User: The target is Barstar (Barnase inhibitor) from Marinobacter zhejiangensis.

Target sequence: MVMNLPPGLIKISSSQFEDVQWKEYLSEVDEIVIDGKGIVSKENIIDAIRANFPLDPPVESYNWDAISDSLWEGMDSKYRDTVVVIKGGLDFLKRNDFESYKVVMDIFSDISGSSSKKVYWLFVDSD

Starting minibinder: MDEIEEIIELLRELLEEAKDKNPEEAQILILLIGQLEGIRDIGDEKAFRELKKVIMEFLEEMEKQ

Predicted structure:
Amino acid sequence: MVMNLPPGLIKISSSQFEDVQWKEYLSEVDEIVIDGKGIVSKENIIDAIRANFPLDPPVESYNWDAISDSLWEGMDSKYRDTVVVIKGGLDFLKRNDFESYKVVMDIFSDISGSSSKKVYWLFVDSD
Amino acid sequence: MDEIEEIIELLRELLEEAKDKNPEEAQILILLIGQLEGIRDIGDEKAFRELKKVIMEFLEEMEKQ
Repeated sequence: MVMNLPPGLIKISSSQFEDVQWKEYLSEVDEIVIDGKGIVSKENIIDAIRANFPLDPPVESYNWDAISDSLWEGMDSKYRDTVVVIKGGLDFLKRNDFESYKVVMDIFSDISGSSSKKVYWLFVDSD
Repeated sequence: MDEIEEIIELLRELLEEAKDKNPEEAQILILLIGQLEGIRDIGDEKAFRELKKVIMEFLEEMEKQ
């Protein structure tokens, strides 16, 4: 039962995140940790994507389509399922650049829906 | 109140019952609720249909013990 959690976007509080033994629910996962509190703009989230994720091919521009395609290819080529932990979630991006928030959340959701490996996006809110 | 909100409230009630009695069930419920909230935030109807199947299977297994 525990192993059947579908990939997708997961909102969770900081205290709940500390309580959950999520690695016991997912066998052999890669973990990517991002500090979301510094992400307030399109440029910030794209910089974080370039810095923390495998991109195929590497992308130097701030073009959403190029980033989306590159990120999808990079995540799809991984050997293991991935849990992405975004500390503070993307609440600061949502407040300061809502259009970019919508775009990137759609990108993340599409990756979870189409990647050959499961990708879980944990948005860890502060209590 | 739409269906996703009703399911979230049901799972929150089950979580309160499980917190002190069945930590493993509580952890699963936390993750299911978090996923429903993520789906609600972006309005992903396909993901909701898929998650409902998982939730129903989980609830059936709880009934079996």

Model: All binding outcomes rest on a predicted score, and the structures too are computed rather than measured.

User: What does F58M do in the binder's helix 3?

Model: It ranks about the same as the start, which remains the reference. Phe58 rests against target Met1, whereas methionine finds no steady partner. Binder Glu61 also loses Met1, so contact with this residue seems dispensable here.

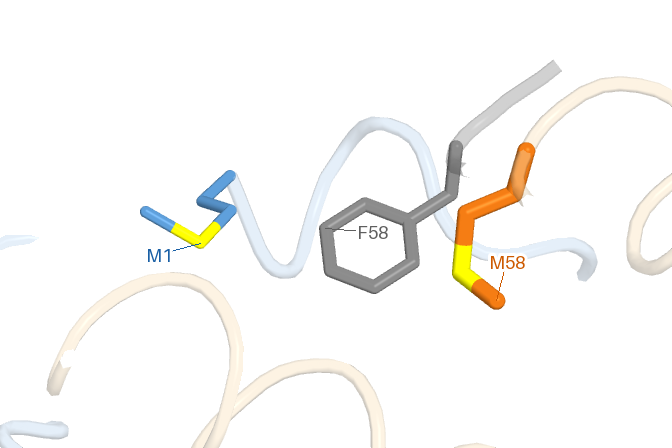
F58M beside target Met1, with the old side chain gray, the new one orange and the target blue. Here and below, any dashes link polar atoms that lie close in one sampled model; the text goes by what most predictions agree on, which may be fewer bonds.

User: What about Q35P, in helix 2?

Model: This candidate is predicted to bind far worse. Gln35 lies against target Leu5 and Ile10 and hydrogen-bonds to the Pro6 backbone. Proline cannot be placed reliably; lacking a backbone NH, it may disrupt the helix.

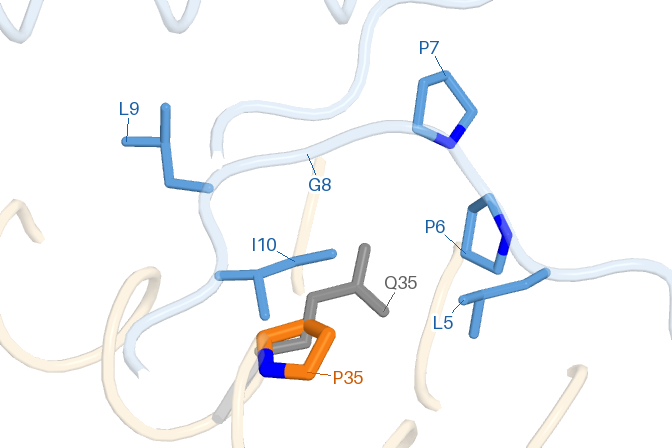
Q35P with the target stretch from Leu5 to Ile10.

User: And Q27R, earlier in that helix?

Model: The ranking is essentially unchanged. Arginine touches target Val20 and Tyr25 but loses glutamine's hydrogen bonds to Tyr25 and the Asp19 backbone. Those bonds may add little, or the new packing may offset their loss.

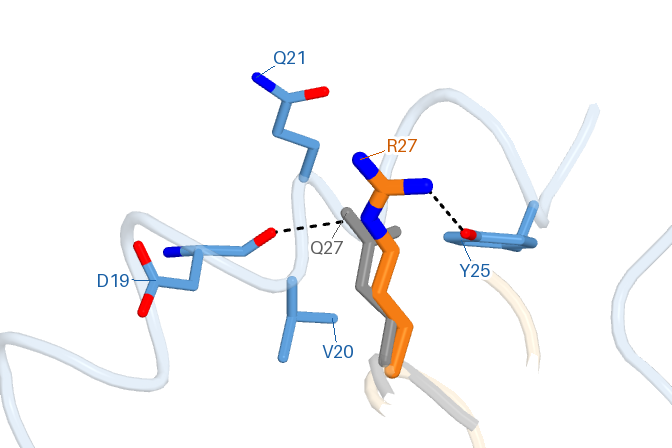
Q27R with target Asp19, Val20 and Tyr25.

User: How does E24M, also in helix 2, fare?

Model: It is level with the reference by the score. Glu24 only grazes target Val2 and Tyr25, and methionine makes no lasting contact, so little seems gained or lost.

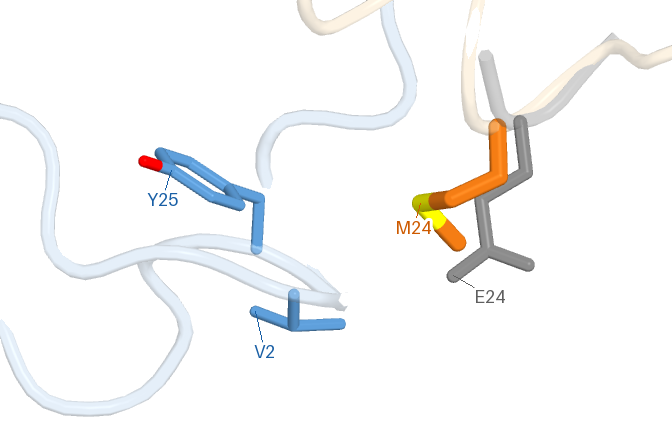
E24M near target Val2 and Tyr25.

User: What happens with Q27D?

Model: It is predicted to bind far more tightly and becomes the reference. Aspartate sits against target Val20 and Tyr25, trading glutamine's hydrogen bonds for one to the Gln21 backbone. A short carboxylate is well suited to accepting a bond from a backbone NH, and may seat the helix better. Binder Glu24 also settles against target Met1 and Tyr25, and binder Leu32 against target Leu5.

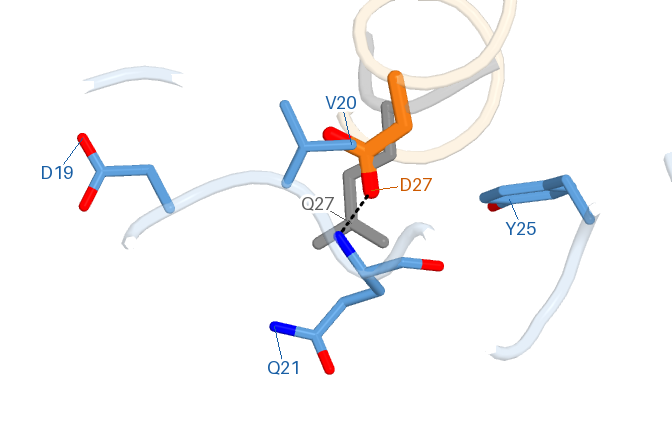
Q27D with target Asp19, Val20, Gln21 and Tyr25.

User: With Asp27 in place, what does F58I do?

Model: The mutation is expected to reduce affinity. Phe58 now touches both Met1 and Met3 of the target, and isoleucine keeps only Met3. The broad ring probably spans these methionines better, a role it lacks in the starting design, where methionine is tolerated.

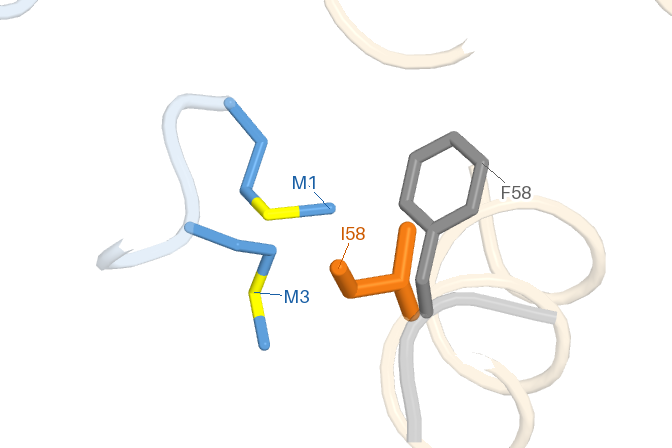
F58I beside target Met1 and Met3.

User: How about Q35I?

Model: It ranks far worse. Isoleucine still meets target Leu5 and Ile10, but its side chain cannot hydrogen-bond to the Pro6 backbone. Binder Asp27 also loses its bond to target Gln21. Hydrophobic contact alone appears insufficient at position 35.

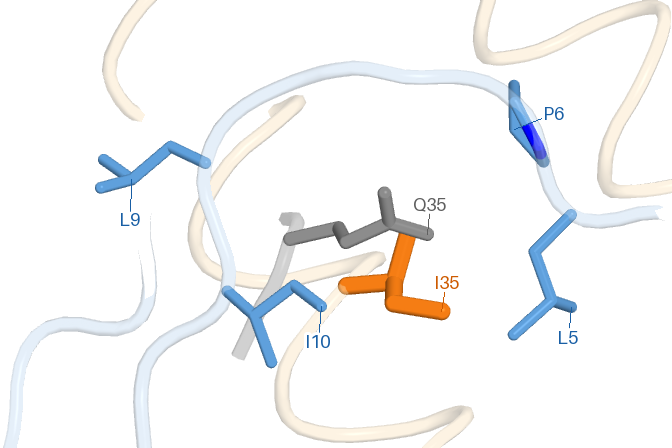
Q35I with target Leu5, Pro6 and Ile10.

User: What does L31S do, midway along helix 2?

Model: This candidate is far inferior by the score. Leu31 nestles among target Leu5, Val20, Trp22 and Tyr25. Serine's placement is uncertain, but such a small, polar residue would presumably leave that hydrophobic patch unfilled.

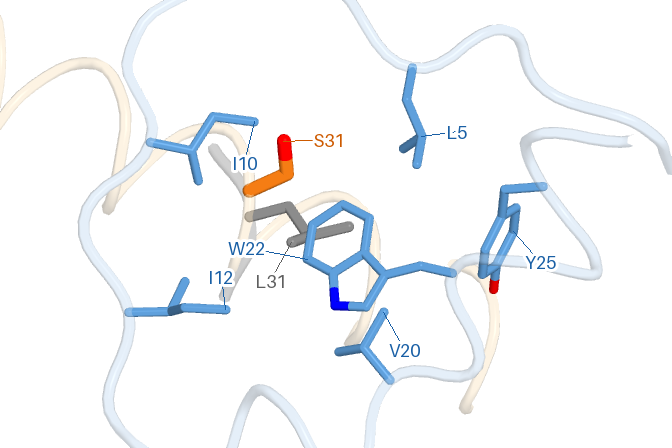
L31S among target Leu5, Val20, Trp22 and Tyr25.

User: And E24V?

Model: It is predicted to bind more weakly. In this reference, Glu24 hydrogen-bonds to the backbone of target Met1 and Val2 and leans on Met1 and Tyr25. Valine merely brushes the target, and binder Leu31 loses target Val20 and Tyr25. Unlike E24M earlier, this mutation removes an engaged glutamate, which may explain the difference.

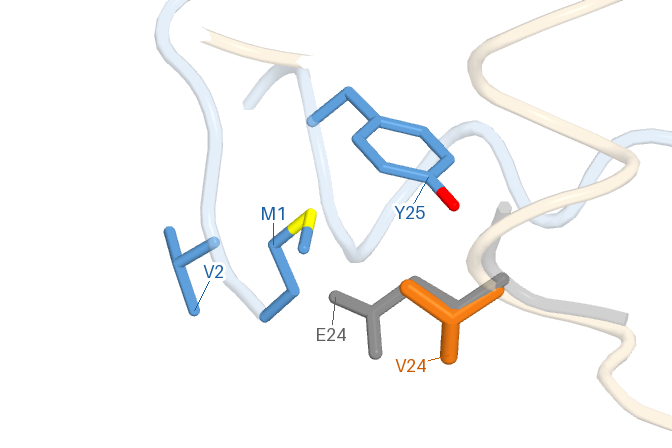
E24V with target Met1, Val2 and Tyr25.

User: What comes of F58G?

Model: It is expected to reduce affinity greatly. Without the ring, position 58 hardly reaches target Met1 and Met3. Binder Val54 loses target Pro6, and binder Glu61 loses Met1. Glycine may loosen helix 3 as well as removing nonpolar surface.

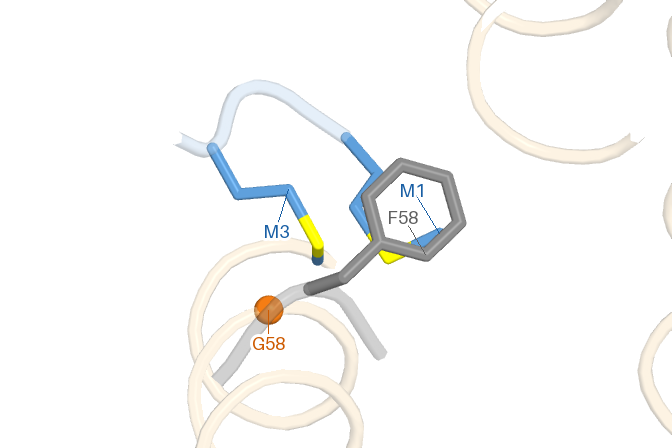
F58G near target Met1 and Met3.

User: How does G38Y, in helix 2, compare?

Model: It ranks worse. Gly38 just skims target Leu9 and Lys11, while tyrosine presses against both, plus Ile10, Met105 and Phe123. However, binder Ile28 and Leu31 lose target Tyr25, and Leu31 also loses Val20. The added bulk may lever the helix off that patch.

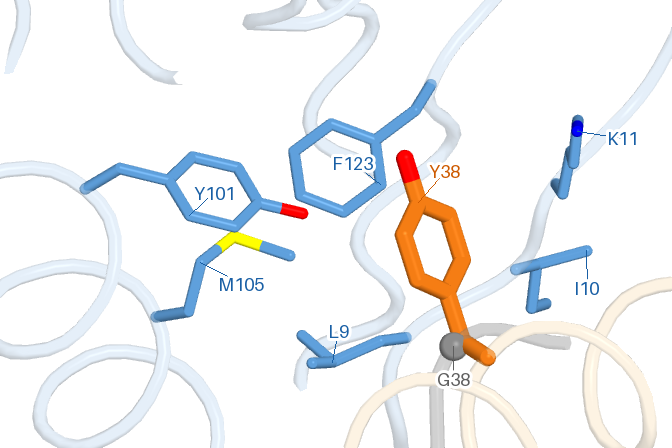
G38Y with target Leu9, Ile10, Lys11, Met105 and Phe123.

User: What about Q35R?

Model: It is superior by the score and joins Q27D in the reference. Arginine retains glutamine's contacts with target Leu5, Pro6 and Ile10, extends along Gly8 and Leu9, and adds hydrogen bonds to the Pro7 and Leu9 backbone. Its long stem and hydrogen-donating tip probably suit this mix of nonpolar groups and backbone carbonyls. Meanwhile, binder Leu31 exchanges target Leu5 and Val20 for Met3.

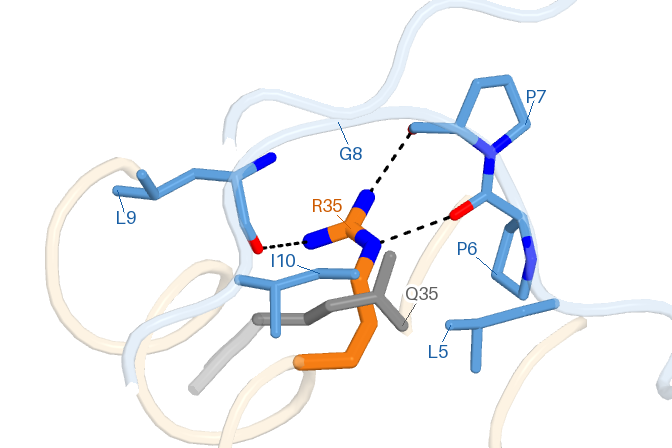
Q35R along target Leu5 through Ile10.

User: On that background, what does I30V do in helix 2?

Model: Predicted binding is about the same, so Ile30 stays. Valine reaches the same target residues, Ile12, Gln16 and Val20, suggesting that isoleucine's extra carbon is unnecessary.

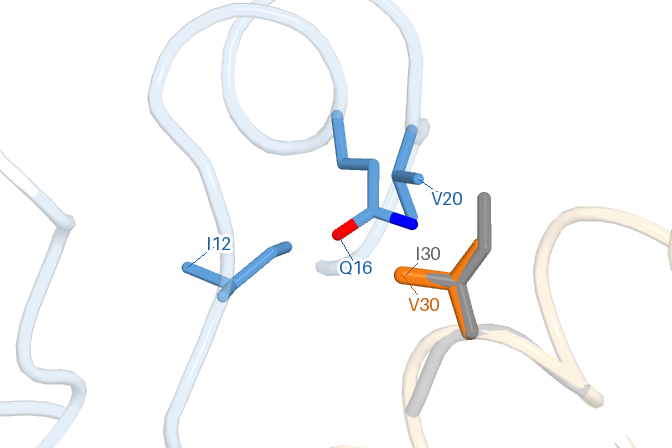
I30V with target Ile12, Gln16 and Val20.

User: And E50T, in helix 3?

Model: The candidate ranks alongside the reference and is not carried forward. Glutamate and threonine both touch target Pro6, so that contact apparently needs no charge.

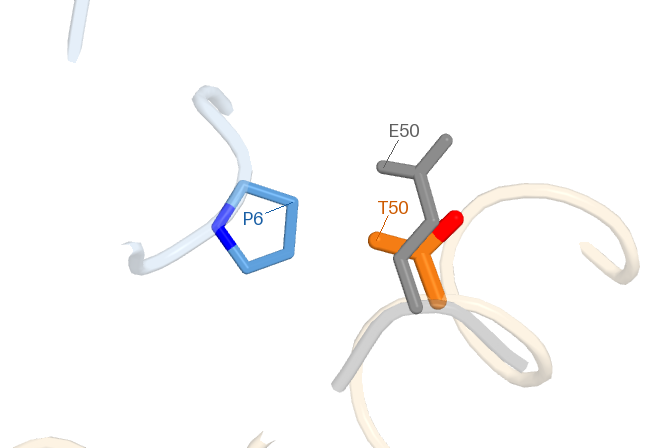
E50T beside target Pro6.

User: How does D27E turn out?

Model: It is predicted to bind worse. Glutamate stays against target Val20 and Tyr25 but loses the hydrogen bonds Asp27 now makes to Tyr25 and the Gln21 backbone. Binder Arg35 also loses its bond to target Leu9, although binder Asp41 gains polar contacts with target Lys94 and Tyr101. With charge unchanged, the extra length is the likely problem.

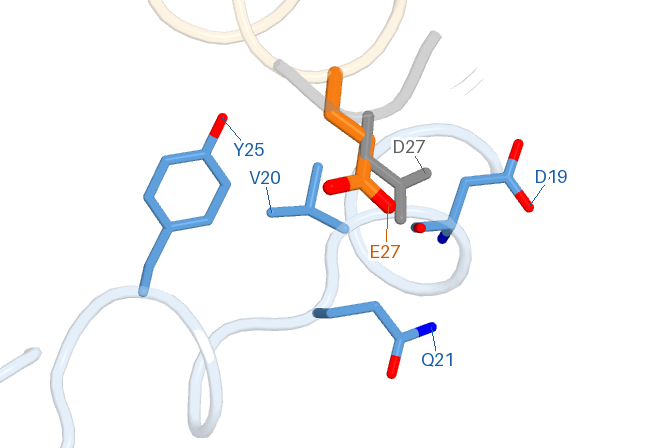
D27E with target Val20, Gln21 and Tyr25.

User: What is the effect of E24Q?

Model: Expected affinity hardly changes, and the reference stands. Glu24 now rests only on target Tyr25, which glutamine touches lightly. Glutamate seems to matter here only when it bonds to the target's N-terminal backbone.

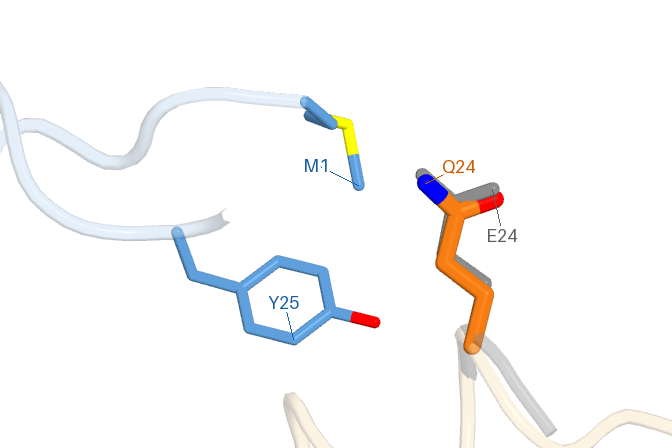
E24Q near target Met1 and Tyr25.

User: And I30K?

Model: It is inferior by the score. Lysine keeps target Gln16 and Val20 but loses Ile12. A flexible, charged side chain probably fits this largely nonpolar spot less well than isoleucine or valine.

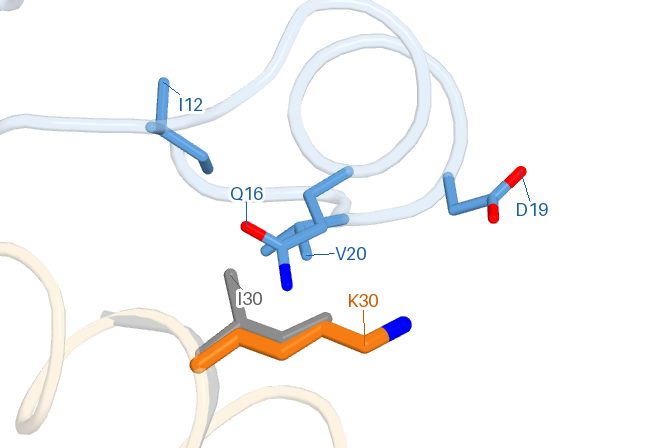
I30K with target Ile12, Gln16 and Val20.

User: Which design is best overall, and what does this target want from a binder?

Model: The best is Q27D/Q35R, which ranks far better than the start and has a confidently predicted interface.

Final sequence: MDEIEEIIELLRELLEEAKDKNPEEADILILLIGRLEGIRDIGDEKAFRELKKVIMEFLEEMEKQ

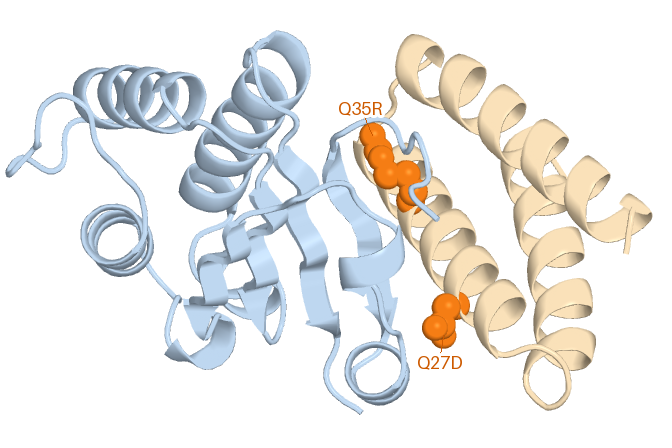
The final complex, with the target pale blue, the binder pale orange and the Q27D/Q35R side chains as orange spheres.

The predictions favor an interface carried by binder helix 2, with polar side chains gripping the target's backbone on either side of a hydrophobic center. Position 27 does best with a short aspartate facing target Gln21 and Tyr25, and position 35 with an arginine running along target Leu5 to Ile10. Between them, the preference is for leucine at 31, against target Trp22 and Tyr25, and isoleucine or valine at 30, against target Ile12.

On helix 3, phenylalanine is the safest choice at 58, though it has no steady target contact in the final model, so contacts may not fully explain its value. Position 50 tolerates threonine, while tolerance at 24 appears to depend on the surrounding design.

The predictions argue against proline or isoleucine at 35, serine at 31, lysine at 30, the longer acid at 27, valine at 24, and glycine or isoleucine at 58. They also favor keeping glycine at 38, where a bulky tyrosine adds local contacts yet ranks worse.